Biochemist: The target is a thioredoxin-like fold protein from Acidobacteriota: MAVSVIEILGSGCPHCYETFRVVRHVVDEAKLACRLDKVESLERMADLGVVSTPAIAFDGKVVFSGRIPKSEEVRRLLGLV

The starting nanobody, numbered sequentially along its chain, is: QVQLVESGGGLVQAGGSLRLSCAASRSIFGKYVLGWYRQAPGKQRELVADISTSGRTYYADSVKGRFTIARDNAKNTAYLQMNSLKPEDTAVYYCNALDIDDPDNELWGQGTQVTVSS

Modelled complex:
Amino acid sequence: MAVSVIEILGSGCPHCYETFRVVRHVVDEAKLACRLDKVESLERMADLGVVSTPAIAFDGKVVFSGRIPKSEEVRRLLGLV
Amino acid sequence: QVQLVESGGGLVQAGGSLRLSCAASRSIFGKYVLGWYRQAPGKQRELVADISTSGRTYYADSVKGRFTIARDNAKNTAYLQMNSLKPEDTAVYYCNALDIDDPDNELWGQGTQVTVSS
Repeated sequence: MAVSVIEILGSGCPHCYETFRVVRHVVDEAKLACRLDKVESLERMADLGVVSTPAIAFDGKVVFSGRIPKSEEVRRLLGLV
Repeated sequence: QVQLVESGGGLVQAGGSLRLSCAASRSIFGKYVLGWYRQAPGKQRELVADISTSGRTYYADSVKGRFTIARDNAKNTAYLQMNSLKPEDTAVYYCNALDIDDPDNELWGQGTQVTVSS
């Protein structure tokens, strides 16, 4: 599974920076060649159908939302385990 | 109970430099991703920089090229070197330690004031 862009979505979200940091850690340790963006645009969140933040999207598809993931969960979502 | 204590804040002229330190009361830095957040009056807290357990760094675009984060695991201390300071860098700076395996267990310092005068 070759994810090109990961978006961490949320505006003013208390857990959104922490979610970004967990995901970035997993991406960096696995040396993945994907782009990781922190997205605060309400328009982008609406376009993707985000209803709960923090949210994680792979190539424009939301795969996780509503809390900070553990690193193990991010690895599983990326197919690394 | 682990505590994080920031130091090194103060008043500095624009273009100047400050080095912030964050000391932990116990050895935790080998497990935690360390970071610095800041909060200016009337604004939301924002992540400024962080450094992974392996030493890989992240910087917010507003500080990239001016700030450098480092960790010294032997001294249980994280550092933020802030160069070319601007008035918009004025904020309370908070040290943070995030356990990526159990992120509900993140740790915060009490904050240190940085004021950059023009």

How does it sit?

Structural biologist: All structures and outcomes here are predictions, not measurements. The binder lies along the target helix spanning Tyr17 to Asp28. Its Val33, Tyr37, Leu47, Asp50, Asn96 and Leu98 surround the target's Arg21, while CDR3 reaches the target's Ile68, Lys70 and Ser71.

Biochemist: How does changing the binder's valine 33 to histidine and tyrosine 58 to methionine alter recognition?

Structural biologist: Predicted recognition worsens sharply. Originally, Val33 in CDR1 hydrogen-bonds through its backbone to the target's Arg21, and Tyr58 in CDR2 rests against the target's Phe20 and Arg24. The variant cannot be placed reliably, and either change could be responsible.

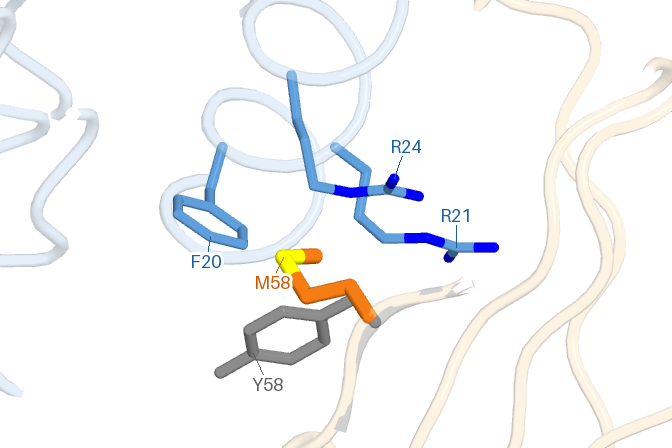
Tyrosine 58 to methionine, overlaid on the earlier pose near Phe20, Arg21 and Arg24, with the old side chain gray, the new orange and target residues blue. Dashes in these pictures mark polar contacts in a single prediction; the discussion ignores those that don't recur across predictions.

Biochemist: Does glycine 35 to tyrosine with aspartate 50 to glutamate lose affinity?

Structural biologist: Yes, the predicted loss is large, and the pose becomes uncertain. Asp50 in CDR2 normally forms salt bridges with the target's Arg21 and Arg24, and Gly35 in CDR1 grazes Arg21. Glutamate keeps the charge, so its extra length or tyrosine's bulk may crowd the site.

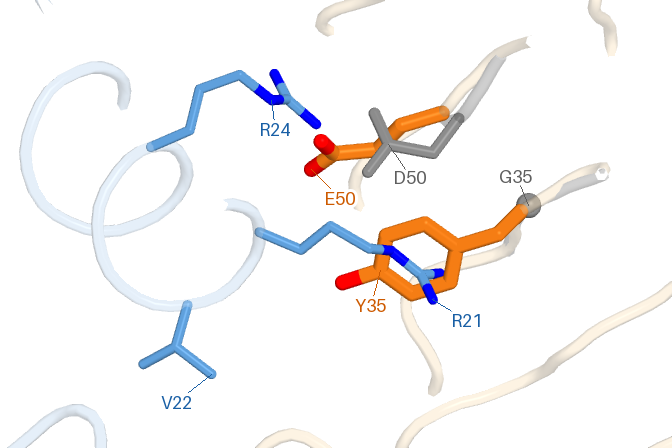
Aspartate 50 to glutamate and glycine 35 to tyrosine, overlaid on the earlier pose near Arg21 and Arg24.

Biochemist: What follows from tyrosine 58 to alanine with leucine 98 to tryptophan?

Structural biologist: Decline, predicted to be steep, with no dependable pose. Alanine removes the ring lying against the target's Phe20 and Arg24. Tryptophan may be too big for CDR3, where Leu98 fits against the target's Glu18 and Arg21.

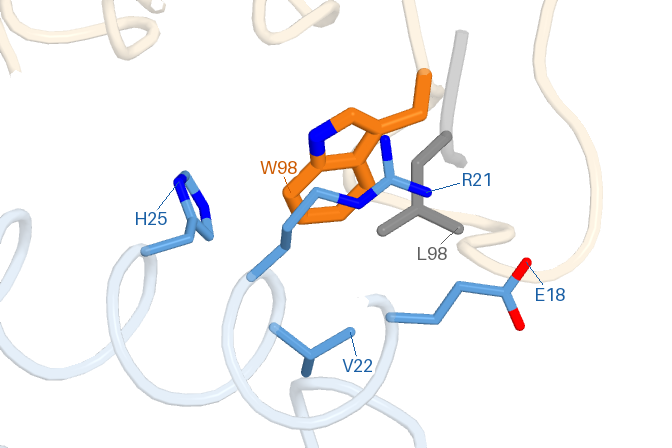
Leucine 98 to tryptophan near Glu18 and Arg21.

Biochemist: What is your verdict on aspartate 50 to lysine with tyrosine 58 to phenylalanine?

Structural biologist: Strongly unfavourable; predicted binding falls and the placement is unreliable. Phenylalanine keeps the ring, whereas lysine puts positive charge where aspartate pairs with the target's arginines. I suspect repulsion.

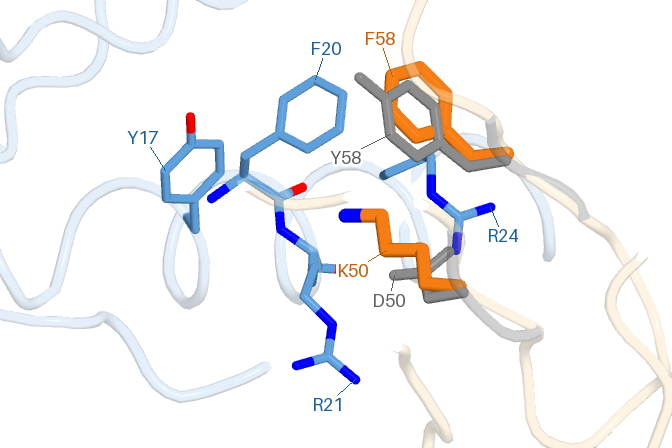
Aspartate 50 to lysine and tyrosine 58 to phenylalanine, overlaid on the earlier pose near Phe20, Arg21 and Arg24.

Biochemist: Would skipping leucine 34 to glycine with proline 103 to leucine mean missing a better binder?

Structural biologist: No, predicted binding declines. CDR1 position 34 only brushes the target's Arg21 either way. In CDR3, Leu103 keeps proline's contact with the target's Ile68 but loses Lys70. Hydrogen bonds from the binder's Tyr37 and Ile100 to the target's Glu18 and Ser71, respectively, also disappear. Both changes could loosen the backbone.

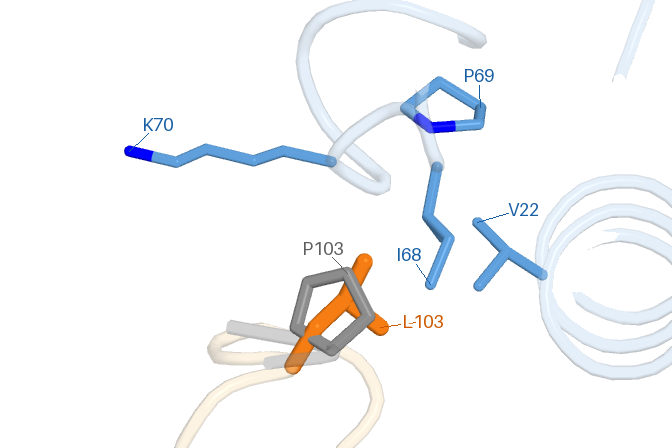
Proline 103 to leucine near Ile68 and Lys70.

Biochemist: How does valine 33 to isoleucine with glycine 35 to alanine affect recognition?

Structural biologist: Predicted recognition is about the same. Ile33 keeps the backbone bond to the target's Arg21 and adds packing there, while Ala35, like glycine, hardly reaches it. The starting design remains the running best.

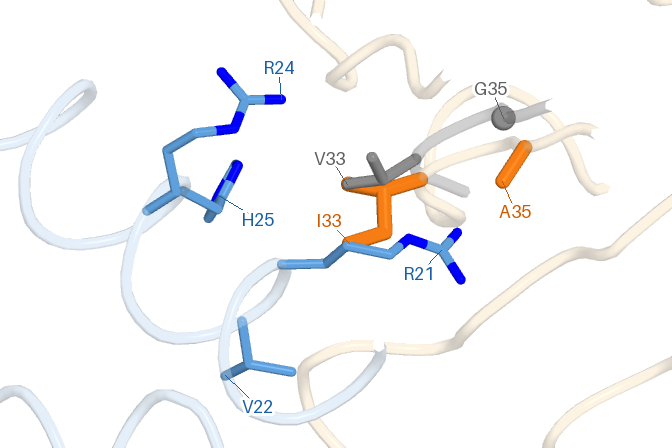
Valine 33 to isoleucine and glycine 35 to alanine near Arg21 and His25.

Biochemist: Does threonine 53 to glycine with proline 103 to lysine cost affinity?

Structural biologist: Yes, heavily, in a prediction that finds no convincing pose. Thr53 in CDR2 only skims the target's His25. Lys103 gives up proline's rigidity and could repel the target's Lys70, though glycine may also unsettle CDR2.

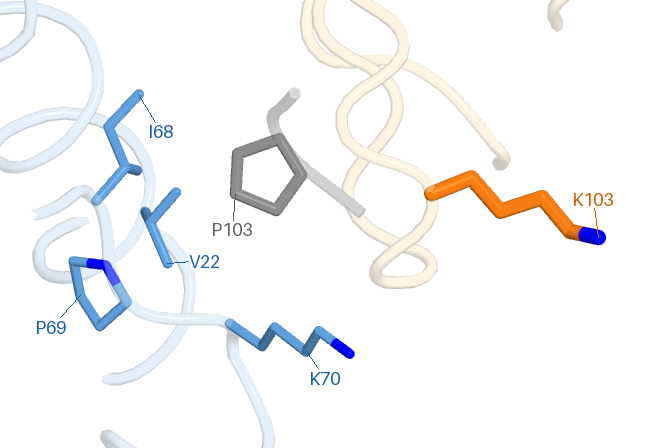
Proline 103 to lysine, overlaid on the earlier pose near Ile68 and Lys70.

Biochemist: A verdict on threonine 53 to serine with leucine 98 to glutamine?

Structural biologist: Decline, a large predicted one, leaving the pose in doubt. Serine merely trims a peripheral residue, so I suspect polar glutamine poorly replaces leucine against the carbon chains of the target's Glu18 and Arg21.

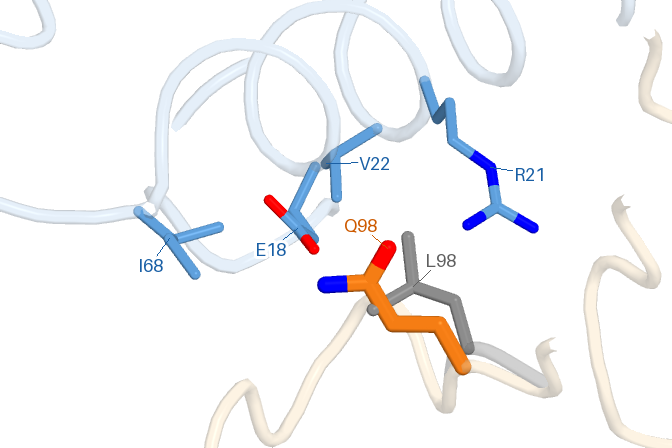
Leucine 98 to glutamine, overlaid on the earlier pose near Glu18 and Arg21.

Biochemist: How do you judge aspartate 50 to tyrosine with isoleucine 100 to phenylalanine?

Structural biologist: Very unfavourable; predicted binding drops, with no trustworthy placement. Tyrosine cannot make aspartate's salt bridges. Phenylalanine may also crowd CDR3, where Ile100 meets the target's Val22, His25 and Ser71.

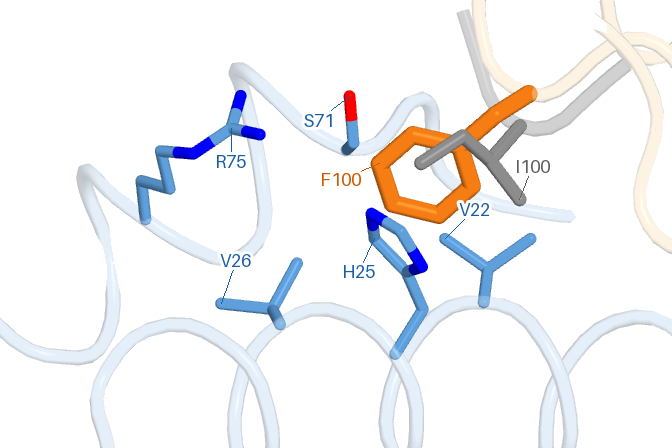
Isoleucine 100 to phenylalanine, overlaid on the earlier pose near Val22, His25 and Ser71.

Biochemist: Would skipping valine 33 to leucine with tyrosine 58 to phenylalanine mean missing a better binder?

Structural biologist: Yes, it is predicted to bind better and becomes the running best. Leu33 keeps the backbone bond and adds packing against the target's Arg21 and His25, plausibly outweighing the contact the binder's Ile100 loses with the target's Val22. Phe58 still meets the target's Phe20 and Arg24, so the hydroxyl seems dispensable, which strengthens my earlier suspicion of Lys50.

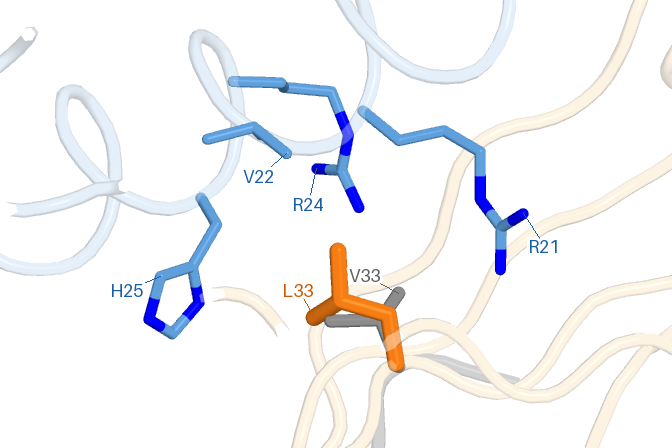
Valine 33 to leucine near Arg21 and His25.

Biochemist: From there, how does arginine 56 to serine with phenylalanine 58 to tryptophan alter recognition?

Structural biologist: Predicted recognition improves, and both changes carry forward. In CDR2, Arg56 by now only leans on the target's Asp28, whereas Ser56 hydrogen-bonds to Asp28 and Arg24, also engaging Arg24 through its backbone. Trp58 offers a broader ring to the target's Phe20 and Arg24, and the binder's framework Tyr37 gains packing against the target's Arg21. Either change could drive the gain.

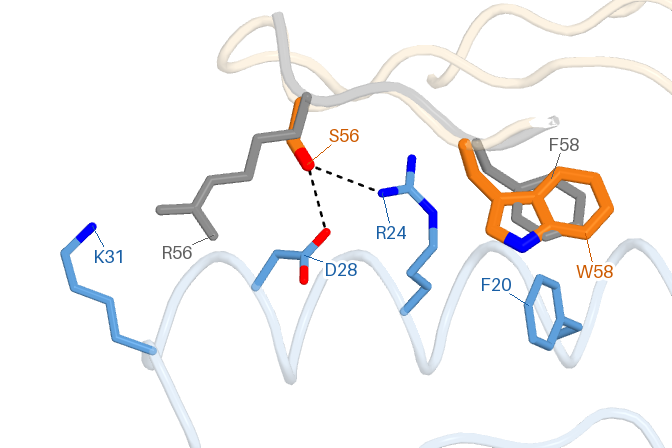
Arginine 56 to serine and phenylalanine 58 to tryptophan near Phe20, Arg24 and Asp28.

Biochemist: Does isoleucine 51 to threonine with asparagine 96 to leucine lose affinity?

Structural biologist: Yes, much predicted affinity is lost. CDR2 position 51 stays marginal to the target's Arg24. In CDR3, leucine cannot reproduce Asn96's hydrogen bond to the target's Arg21 and only grazes it and Glu18, a likely cause. The binder's Ser56 also loses its backbone bond to Arg24.

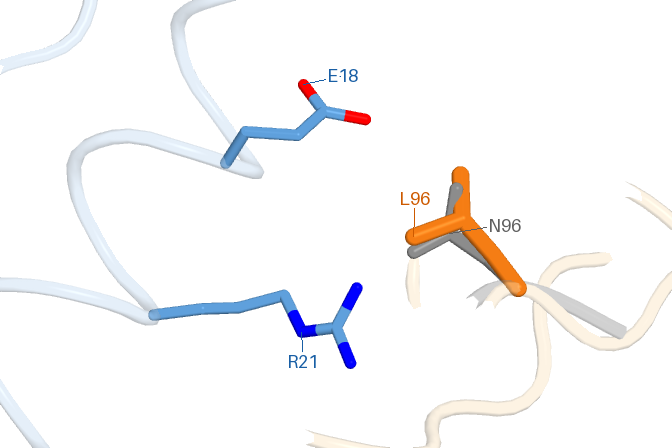
Asparagine 96 to leucine near Glu18 and Arg21.

Biochemist: Leucine 34 to tyrosine with isoleucine 100 to proline?

Structural biologist: Improvement, as predicted, giving a new running best. Pro100 gives up packing against the target's Ser71, but keeps His25 and the backbone pairing with Ser71, and adds further hydrogen bonding to that serine. The binder's Asn96 gains a backbone bond to the target's Arg21. Proline may steady CDR3, though Tyr34, still hardly touching the target, could help indirectly.

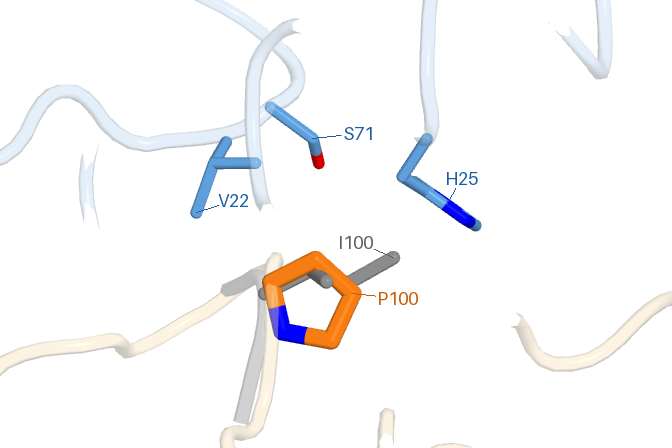
Isoleucine 100 to proline near His25 and Ser71.

Biochemist: Your verdict on leucine 33 to phenylalanine with leucine 98 to phenylalanine?

Structural biologist: Unfavourable; predicted binding falls a long way. Both rings keep the leucines' packing partners, but Phe33 loses the backbone bond to the target's Arg21. The binder's Ser56, Asn96 and Pro100 each shed a backbone bond too, suggesting that the bulk pushes the surfaces apart.

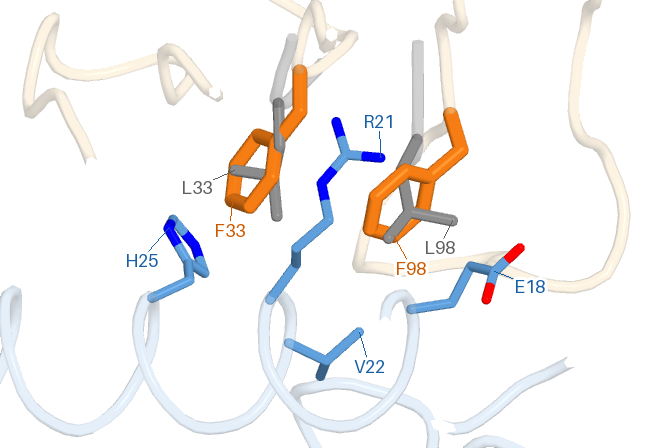
Leucine 98 to phenylalanine and leucine 33 to phenylalanine near Glu18, Arg21, Val22 and His25.

Biochemist: Would skipping leucine 33 to arginine with glycine 35 to proline mean missing a better binder?

Structural biologist: No, predicted binding is far weaker, without a credible pose. Arginine replaces hydrophobic packing with positive charge beside the target's Arg21, and proline may distort the strand at position 35.

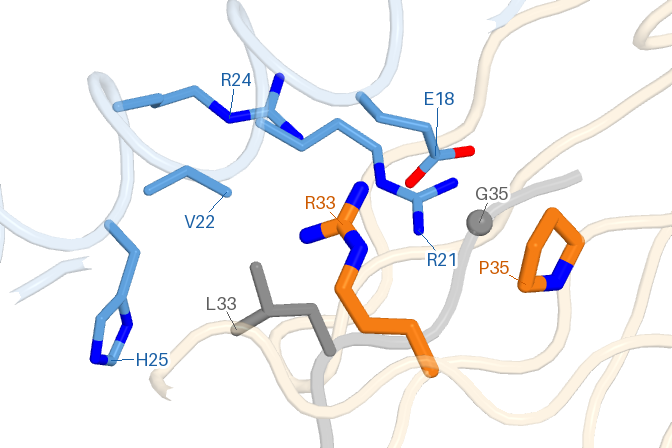
Leucine 33 to arginine and glycine 35 to proline near Arg21 and His25.

Biochemist: How does glycine 35 to alanine with serine 52 to asparagine affect recognition?

Structural biologist: Predicted recognition worsens greatly, and the binder's position is unresolved. Gly35 and CDR2's Ser52 only brush the target's Arg21 and Arg24, respectively, so contacts explain little. Ala35 was tolerated earlier, which points to Asn52, but its surroundings have since changed.

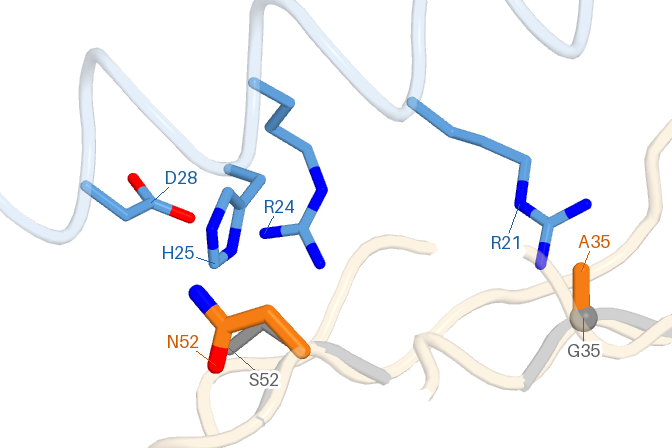
Serine 52 to asparagine and glycine 35 to alanine, overlaid on the earlier pose near Arg21 and Arg24.

Biochemist: Which design is best overall?

Structural biologist: The one carrying Leu33, Tyr34, Ser56, Trp58 and Pro100. It is predicted to bind far better than the start, with a confidently modelled interface: QVQLVESGGGLVQAGGSLRLSCAASRSIFGKYLYGWYRQAPGKQRELVADISTSGSTWYADSVKGRFTIARDNAKNTAYLQMNSLKPEDTAVYYCNALDPDDPDNELWGQGTQVTVSS

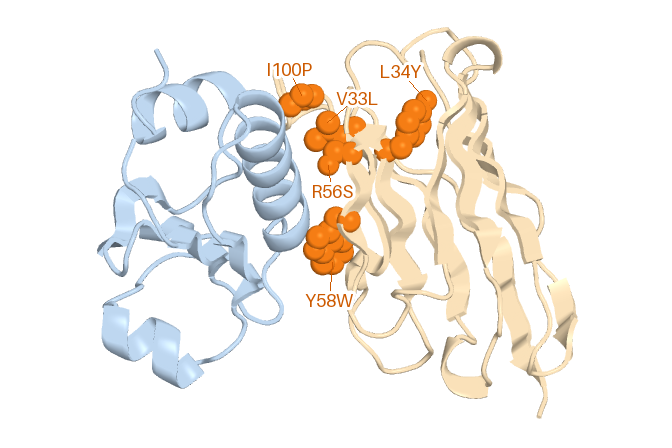
The final complex, with the target pale blue, the binder pale orange and side chains that differ from the start as orange spheres.

Biochemist: What does this target want from a binder?

Structural biologist: The predictions favour a close fit around the target's Arg21 and Arg24. On the binder, that means aspartate at 50 for salt bridges, asparagine at 96 and serine at 56 for hydrogen bonds, leucines at 33 and 98 for packing, and an aromatic ring at 58, with framework Tyr37 and Leu47 alongside. Prolines at 100 and 103 suit the target's stretch from Ile68 to Ser71.

They disfavour positive charge at binder positions 33, 50 and 103, rings at 33 and 98, a polar residue at 98, and anything beyond alanine at 35. Since the changes come in pairs, each individual preference remains an inference.